Student: The target is a bacterial DUF2283 domain-containing protein.

Target sequence: MEQVKVFHDRTGNTLTVWFGDPQDEYICEETGDEVILMKDRTGRVIGFEKLNFSVSTSEQLRVLFETVSM

Starting minibinder sequence: NGRRYLTDELREQLRRELGDDGAPYIELIDRMEEKGYPMMAARLLKRAARASGSPELEEAFVAYVLEVFPDPRQADSLLQ

Predicted structure:
């Protein structure tokens, strides 16, 4: 049940990543670097959204996941 | 409880102002409201209003935020 949710909005050209439950979002904070931080009521960051994120119309977004150990 | 705020009038306004792009925005906003993600729904409406350049959609976005988010801190974070 633990997961990281990734949403790509091709209409709005955004990529959204959730570490926490989106239902817990209380406020959002624009960082000025085309990234919005989504925060819960305690001020913890539970996700972020990258603005102006686009992939060519013929390509599908691909996500590489790797766990790095020391 | 999963309250729906996107009215049929606002849906038609989105279709009119965004043309073919209107339907995808409506679908996404509807889905976020249905899932109980009102902050995400509001940000999607914000982007649609800005993409259209329509003063009428910008006004509709502000009205939506003020109706959905009575807490001023939440509303302020969206209206910036």
């Amino acid at each position: 049940m633990e997961q990281v949710k990734v949403f790509h909005d091709r209409t709005g050209n955004t990529l959204t990543v959730w570490f926490g439950d989106p239902q817990d979002e209380y406020i959002c904070e624009e960082t000025g670097d085309e990234v919005i931080l989504m925060k819960d009521r305690t001020g913890r960051v539970i996700g972020f959204e990258k603005l102006n994120f686009s992939v060519s119309t013929s390509e599908q977004l691909r996500v590489l996941f790797e766990t790095v150990s020391m | 409880n999963g309250r729906r705020y996107l009215t049929d009038e606002l849906r038609e306004q989105l279709r009119r102002e965004l043309g073919d792009d209107g339907a995808p925005y409506i679908e996404l906003i509807d889905r976020m409201e249905e899932k109980g993600y009102p902050m995400m729904a509001a940000r999607l409406l914000k982007r649609a209003a800005r993409a259209s350049g329509s003063p009428e959609l910008e006004e509709a976005f502000v009205a939506y935020v003020l109706e959905v988010f009575p807490d001023p801190r939440q509303a302020d974070s969206l209206l910036q």

Tutor: All structures and binding effects here, however plausible, are computed predictions rather than measurements.

Student: The first step is L44Y, where the binder's Leu44 only grazes target Asp9. What happens?

Tutor: Predicted affinity rises, so this becomes the parent, the design that further mutations build on. Tyr44, in helix 3, rests against Asp9, and binder Met40 gains contact with target Trp18. The larger ring probably spans a gap that leucine leaves open.

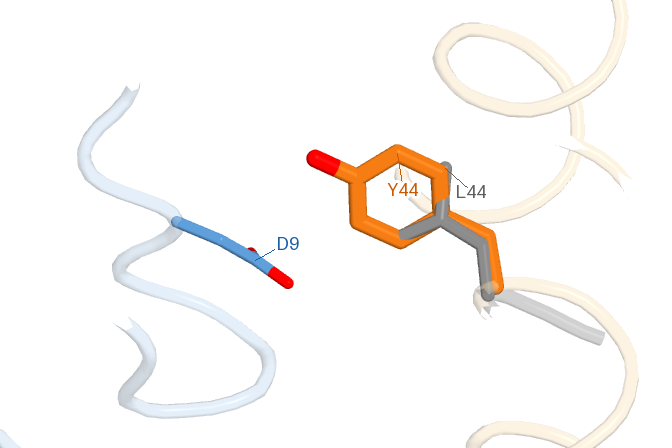
L44Y near target Asp9, with the old side chain gray, the new one orange and the target blue. Each close-up shows one of several predicted models, with close polar atoms joined by dashes; the text follows the consensus of the predictions, so the two can differ.

Student: What about M39Q/S77A? Binder Met39 lies against target Glu25, Ile27 and Cys28. Ser77, in the binder's helix 5, touches the latter two and hydrogen-bonds to the Cys28 backbone.

Tutor: The pair is predicted to bind far worse. No reliable pose emerges, so the new contacts are unknown. Losing both a hydrophobic side chain and a hydroxyl may loosen the hold on that target strand, but this step cannot separate the two.

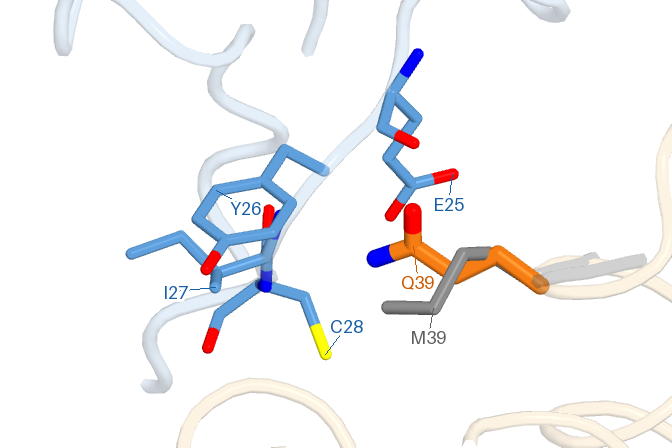
M39Q, with the variant laid onto the parent's pose, beside target Glu25, Tyr26, Ile27 and Cys28.

Student: Binder Arg43, in helix 3, forms salt bridges with target Glu25 and Glu49. How does R43V fare?

Tutor: Predicted affinity falls sharply, and the binder cannot be placed with confidence. Valine is short and neutral, so it presumably leaves both glutamates without their partner.

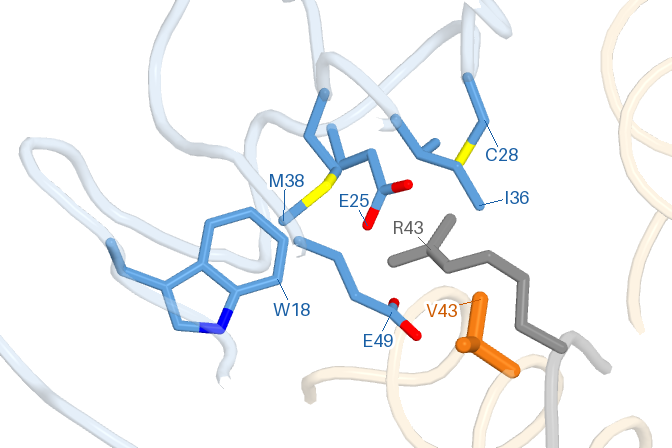
R43V among target Trp18, Glu25, Cys28, Ile36, Met38 and Glu49.

Student: And M39Q alone, changing the methionine that meets target Glu25, Ile27 and Cys28?

Tutor: It is predicted to bind worse. Gln39 touches Glu25 and hydrogen-bonds to its backbone, but lets go of Ile27 and Cys28. That lost packing seems to outweigh the polar gains, which include a hydrogen bond from binder Tyr37 to target Lys5.

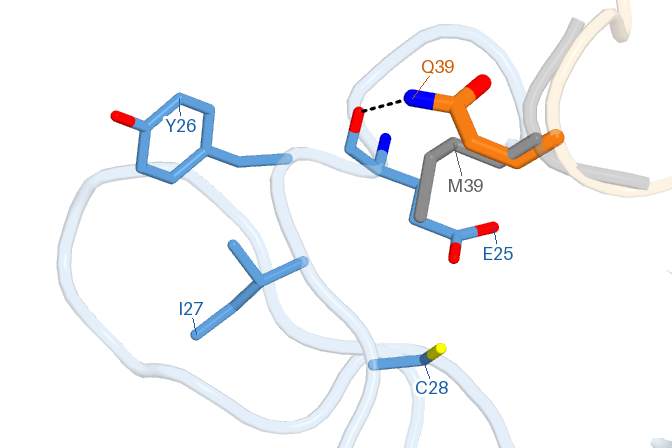
M39Q beside target Glu25, Tyr26, Ile27 and Cys28.

Student: R43Y puts a ring in place of the arginine that bridges target Glu25 and Glu49. What follows?

Tutor: A large fall in predicted affinity, again without a trustworthy pose. Since neither a small nor a bulky neutral residue substitutes, the positive charge is probably what matters.

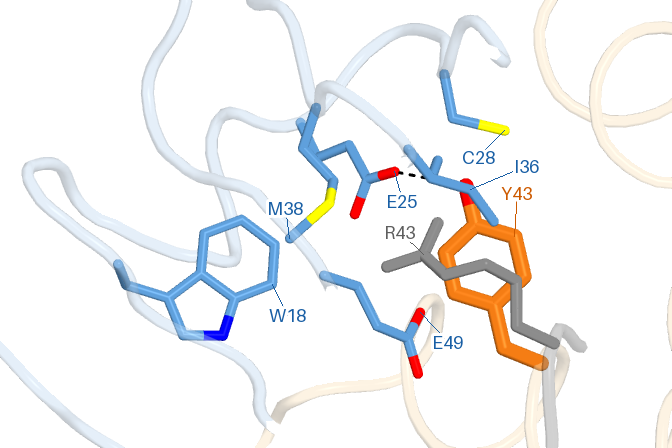
R43Y with target Glu25, Glu49 and their neighbors.

Student: Y37R/M39Q changes the binder's loop residue Tyr37, which rests on target Pro22 and Gln23, along with Met39 over target Glu25, Ile27 and Cys28. The result?

Tutor: Predicted affinity falls. The binder shifts: Arg37 meets target Trp18 and pairs with Glu25 and Glu49, while Gln39 touches Ile27 and Cys28 and bonds to the Cys28 backbone. Other contacts form, including a salt bridge from binder Arg31 to target Asp9, but binder Tyr25, Lys35 and Met40 lose earlier partners. Apparently the new arrangement does not repay those losses.

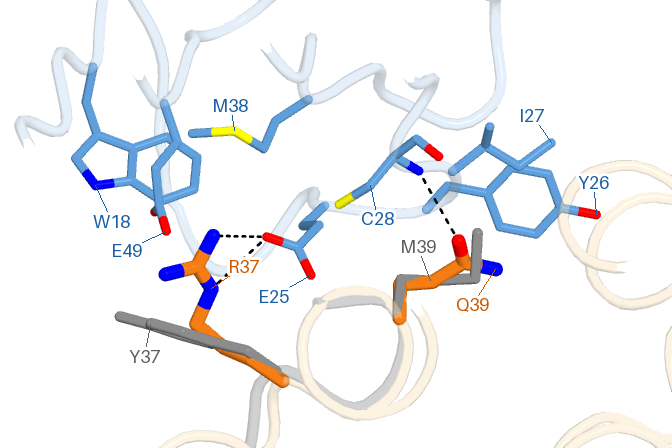
Y37R/M39Q, with the old binder laid onto the new pose, near target Trp18, Glu25, Ile27, Cys28 and Glu49.

Student: Binder Gln74, in helix 5, touches target Tyr26 and hydrogen-bonds to its backbone. What does Q74M do?

Tutor: The variant is predicted to bind worse. Met74 still touches Tyr26 but lacks the amide for that bond, which is the likely cost. Binder Arg47 also leaves target Thr14.

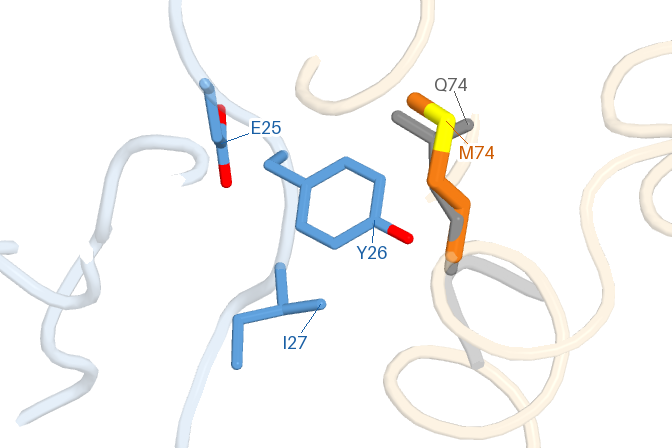
Q74M beside target Glu25, Tyr26 and Ile27.

Student: And R47P? Binder Arg47 pairs with target Asp9 and Glu49 and leans on Thr14.

Tutor: Predicted affinity falls steeply. Pro47 makes no lasting target contact, and binder Lys35 loses its backbone bond to target Gln23. Besides removing the salt bridges, proline may distort helix 3, since it has no backbone NH to donate.

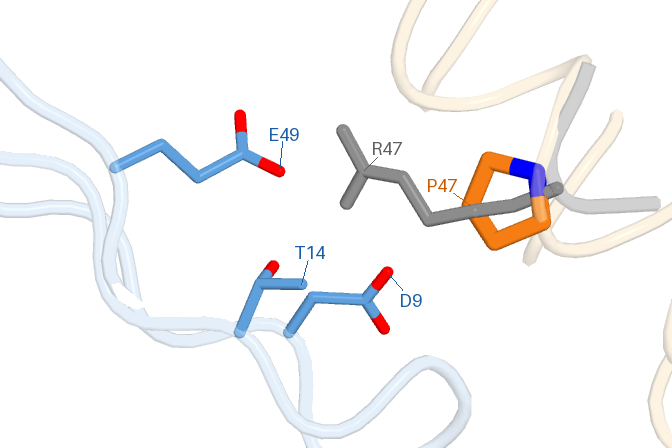
R47P near target Asp9, Thr14 and Glu49.

Student: M39Y/R73F introduces two rings. Met39 contacts target Glu25, Ile27 and Cys28, and binder Arg73, in helix 5, contacts target Tyr26. How does it compare?

Tutor: It is predicted to bind worse than the parent. Tyr39 covers target Glu25 through Cys28 and bonds to the Cys28 backbone, while Phe73 meets Tyr26 and Ile27, so the local contacts don't explain it. The cost may lie elsewhere: binder Pro24 gains target Thr11, but binder Tyr25, Tyr44 and Arg47 all lose packing.

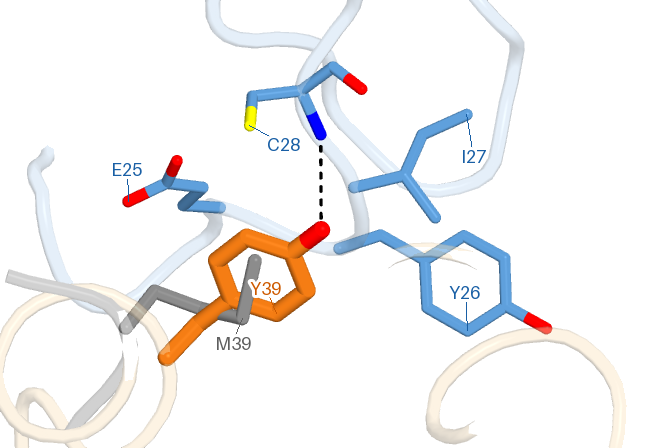
M39Y alongside target Glu25, Tyr26, Ile27 and Cys28.

Student: Binder Leu78, in helix 5, just brushes target Cys28. What comes of L78F?

Tutor: Predicted affinity falls a long way. Phe78 finds no stable contact, and binder Met39 loses its packing with Cys28, Ser77 its bond to that residue, and Arg47 its contact with target Thr14. The ring may disturb how the binder's helices sit together.

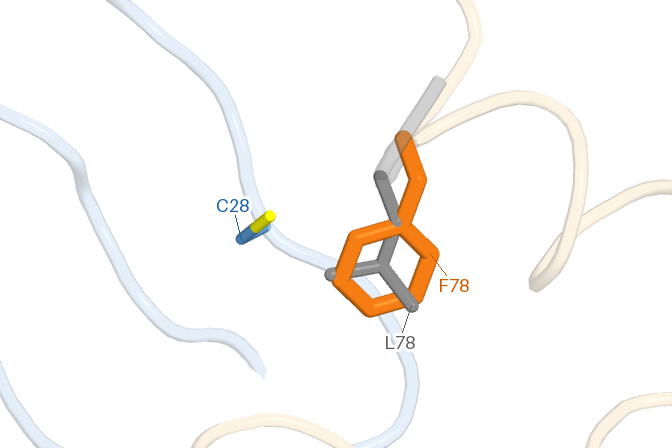
L78F near target Cys28.

Student: What about M40H, where binder Met40 in helix 3 lies against target Phe7 and Trp18?

Tutor: Predicted affinity is about unchanged, and the parent stays. His40 only skims target Thr16, Trp18, Glu25 and Glu49, and binder Tyr44 leaves target Asp9. Gains elsewhere, including a salt bridge from binder Lys46 to target Glu30, may compensate.

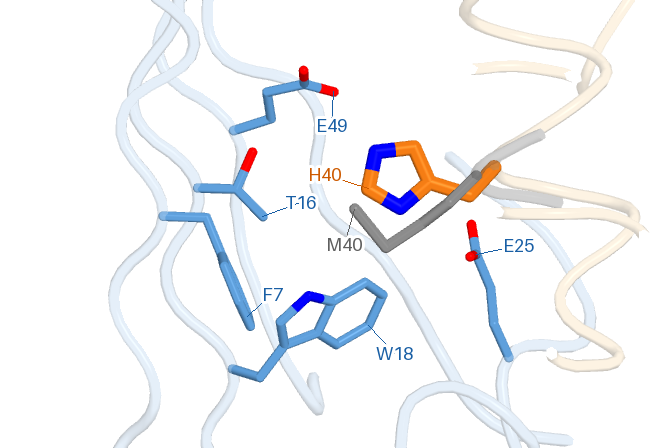
M40H among target Phe7, Thr16, Trp18, Glu25 and Glu49.

Student: R73E reverses the charge of a residue touching target Tyr26. What is the effect?

Tutor: Predicted affinity holds roughly level, so the mutation is not kept. Glu73 still touches Tyr26 and adds a hydrogen bond to it. Charge seems to matter little here.

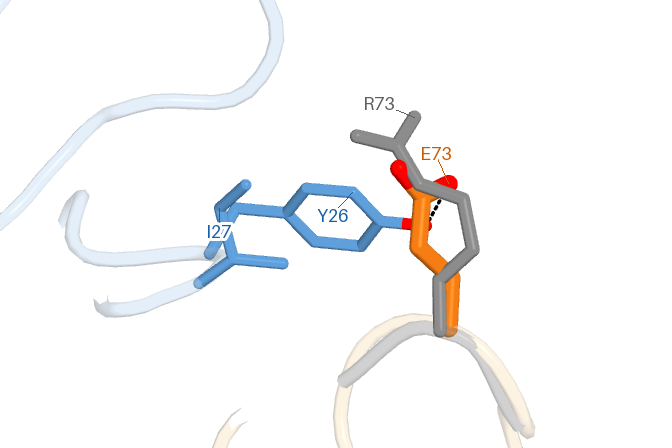
R73E beside target Tyr26 and Ile27.

Student: P24D/K35M alters helix 2. Binder Pro24 hardly reaches target Thr11, and binder Lys35 makes a backbone hydrogen bond to target Gln23. How does it go?

Tutor: This design is predicted to bind better and becomes the parent. Asp24 sits against Thr11 and hydrogen-bonds to it, while Met35 keeps the backbone bond. The new polar contact could help, but neither mutation is tested alone, so neither can take the credit.

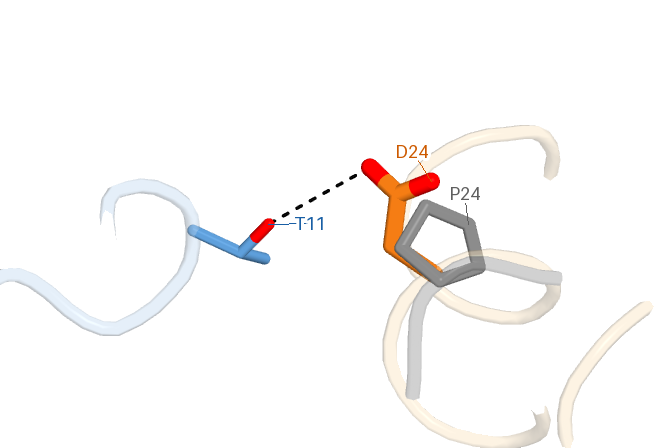
P24D next to target Thr11.

Student: And S77A by itself? Binder Ser77 touches target Ile27 and Cys28 and bonds to the Cys28 backbone.

Tutor: Predicted affinity falls heavily. Ala77 has no persistent contact, binder Met39 slips off Ile27 and Cys28, and binder Arg43 loses its bridge to target Glu49. The small hydroxyl appears to hold this whole region in place.

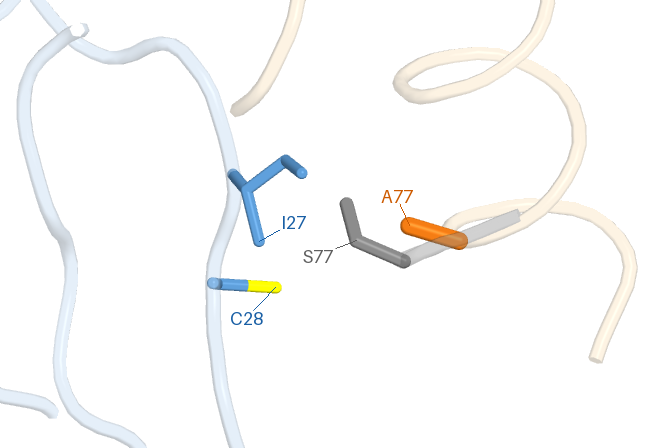
S77A beside target Ile27 and Cys28.

Student: M39L offers a different hydrophobic side chain where methionine meets target Glu25, Ile27 and Cys28. What happens?

Tutor: It is predicted to bind far worse. Leu39 touches target Glu25 and Tyr26 but misses Ile27 and Cys28. Hydrophobicity alone seems insufficient, and methionine's slender, flexible chain probably fits where a branched one cannot.

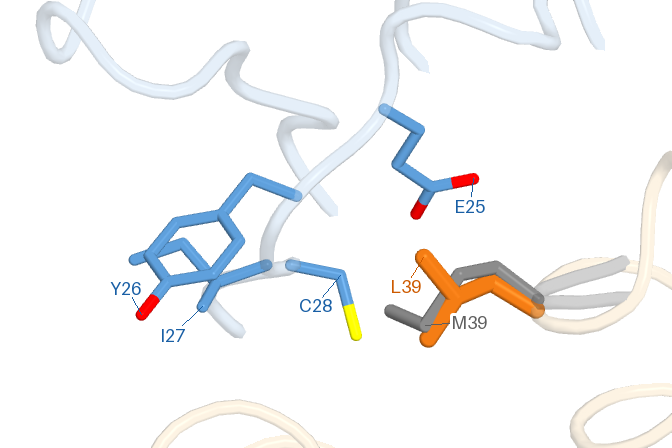
M39L with target Glu25, Tyr26, Ile27 and Cys28.

Student: Binder Tyr25, in helix 2, rests on target Thr11. What does Y25R do?

Tutor: Predicted affinity rises sharply, making this the parent. Arg25 forms a salt bridge with target Asp9. Binder Met40 adds packing with target Thr16, and binder Arg43 with target Ile36 and Glu49, although binder Asp21 and Asp24 lose Thr11. Pairing with the acidic Asp9 is likely worth more than those threonine contacts.

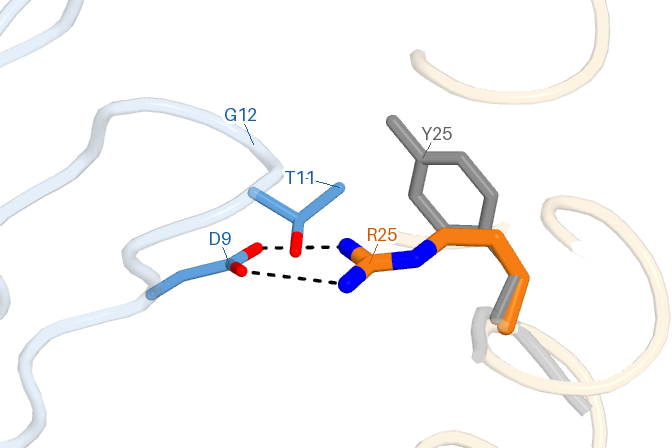
Y25R near target Asp9, Thr11 and Gly12.

Student: Binder Met40 now lies on target Phe7, Thr16 and Trp18. How about M40E?

Tutor: The design is predicted to bind much worse. Glu40 sits close to target Glu25 and Glu49, and binder Arg25 loses its salt bridge. Since histidine is tolerated here in an earlier parent, repulsion between like charges is a likelier cause than lost packing alone.

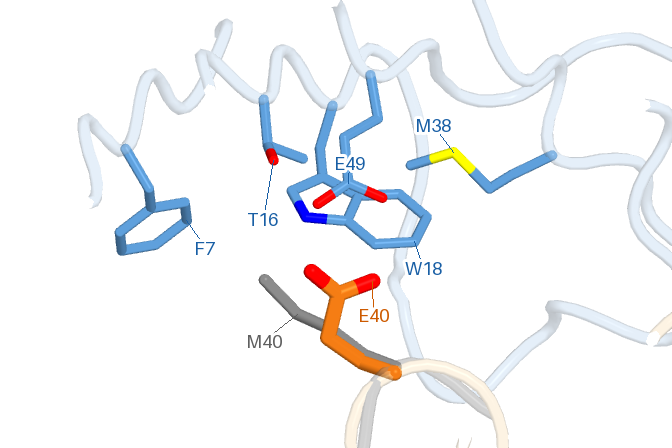
M40E among target Phe7, Thr16, Trp18, Met38 and Glu49.

Student: And R73W, with binder Arg73 now touching target Tyr26 and Ile27?

Tutor: There is little change in predicted affinity, and the parent stands. Trp73 makes only glancing contact with both, which again suggests that this position contributes little.

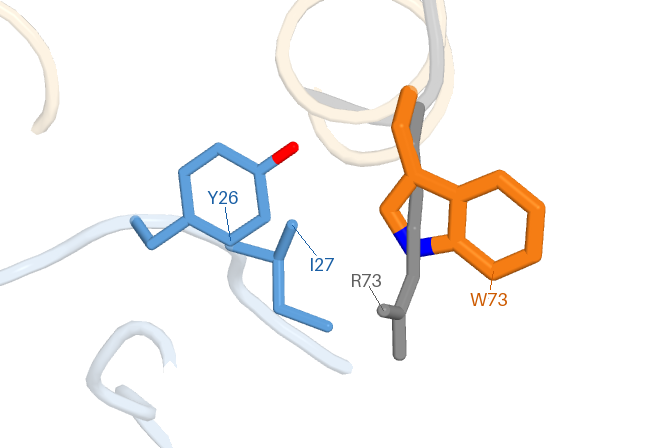
R73W beside target Tyr26 and Ile27.

Student: Y37E/M39R puts charges where binder Tyr37 meets target Pro22 and Gln23, and binder Met39 meets target Glu25, Ile27 and Cys28. What is the outcome?

Tutor: Predicted affinity falls greatly. Glu37 pairs with target Lys5, and Arg39 pairs with Glu25 and bonds to the Pro22 backbone. However, position 39 abandons Ile27 and Cys28, binder Met35 loses its backbone bond, and binder Arg43 loses packing. The new salt bridges seem a poor exchange, though the two mutations' shares are unknown.

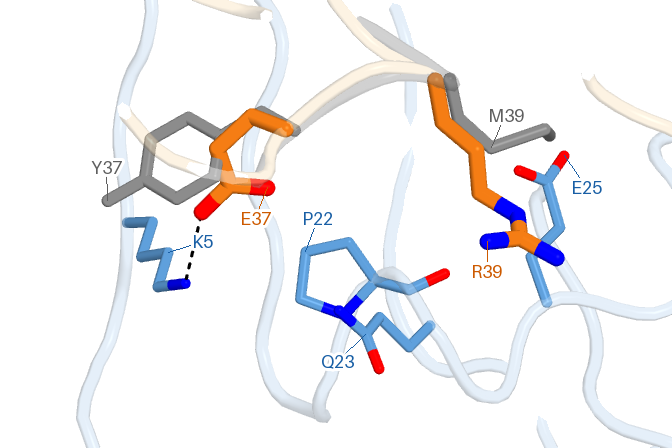
Y37E/M39R, with the old binder laid onto the new pose, near target Lys5, Pro22, Gln23 and Glu25.

Student: Which design comes out best overall?

Tutor: The one carrying P24D/Y25R/K35M/L44Y. It is predicted to bind far better than the start, and its interface is modelled with confidence.

Final sequence: NGRRYLTDELREQLRRELGDDGADRIELIDRMEEMGYPMMAARYLKRAARASGSPELEEAFVAYVLEVFPDPRQADSLLQ

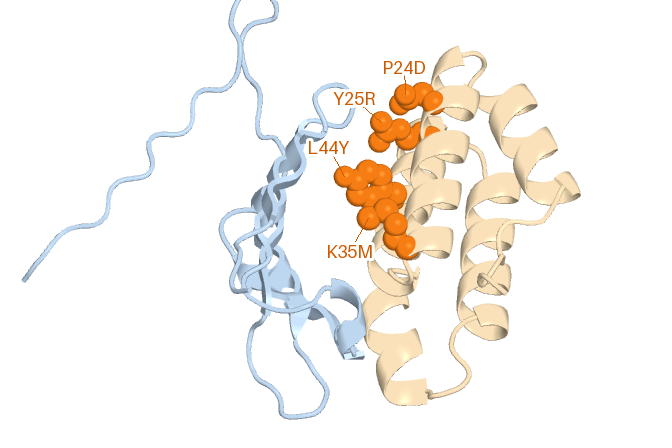
The whole final complex, with the target pale blue, the binder pale orange and side chains that differ from the start as orange spheres.

Student: So what does this target want from a binder?

Tutor: The predictions favor positive charges facing its acidic residues: binder Arg25 at target Asp9, binder Arg43 between target Glu25 and Glu49, and binder Arg47 at target Glu49. A tyrosine at binder position 44 adds packing against Asp9.

They also favor a close fit along target Glu25 through Cys28. There the binder's Met39 supplies flexible hydrophobic packing, while its Gln74 and Ser77 hydrogen-bond to the target backbone. Binder Met40 covers target Phe7, Thr16 and Trp18, though histidine appears acceptable, and position 73 tolerates quite different side chains. Binder Tyr37 on target Pro22 and Gln23, and binder Asp71 on target Tyr26, also belong to the interface, but neither is changed alone.

The predictions argue against neutral replacements for binder Arg43, a negative charge at 40, proline at 47, a bulky ring at 78, and replacing Met39, even with leucine. They also disfavor removing the polar groups at 74 and 77, or adding salt bridges at the expense of established packing.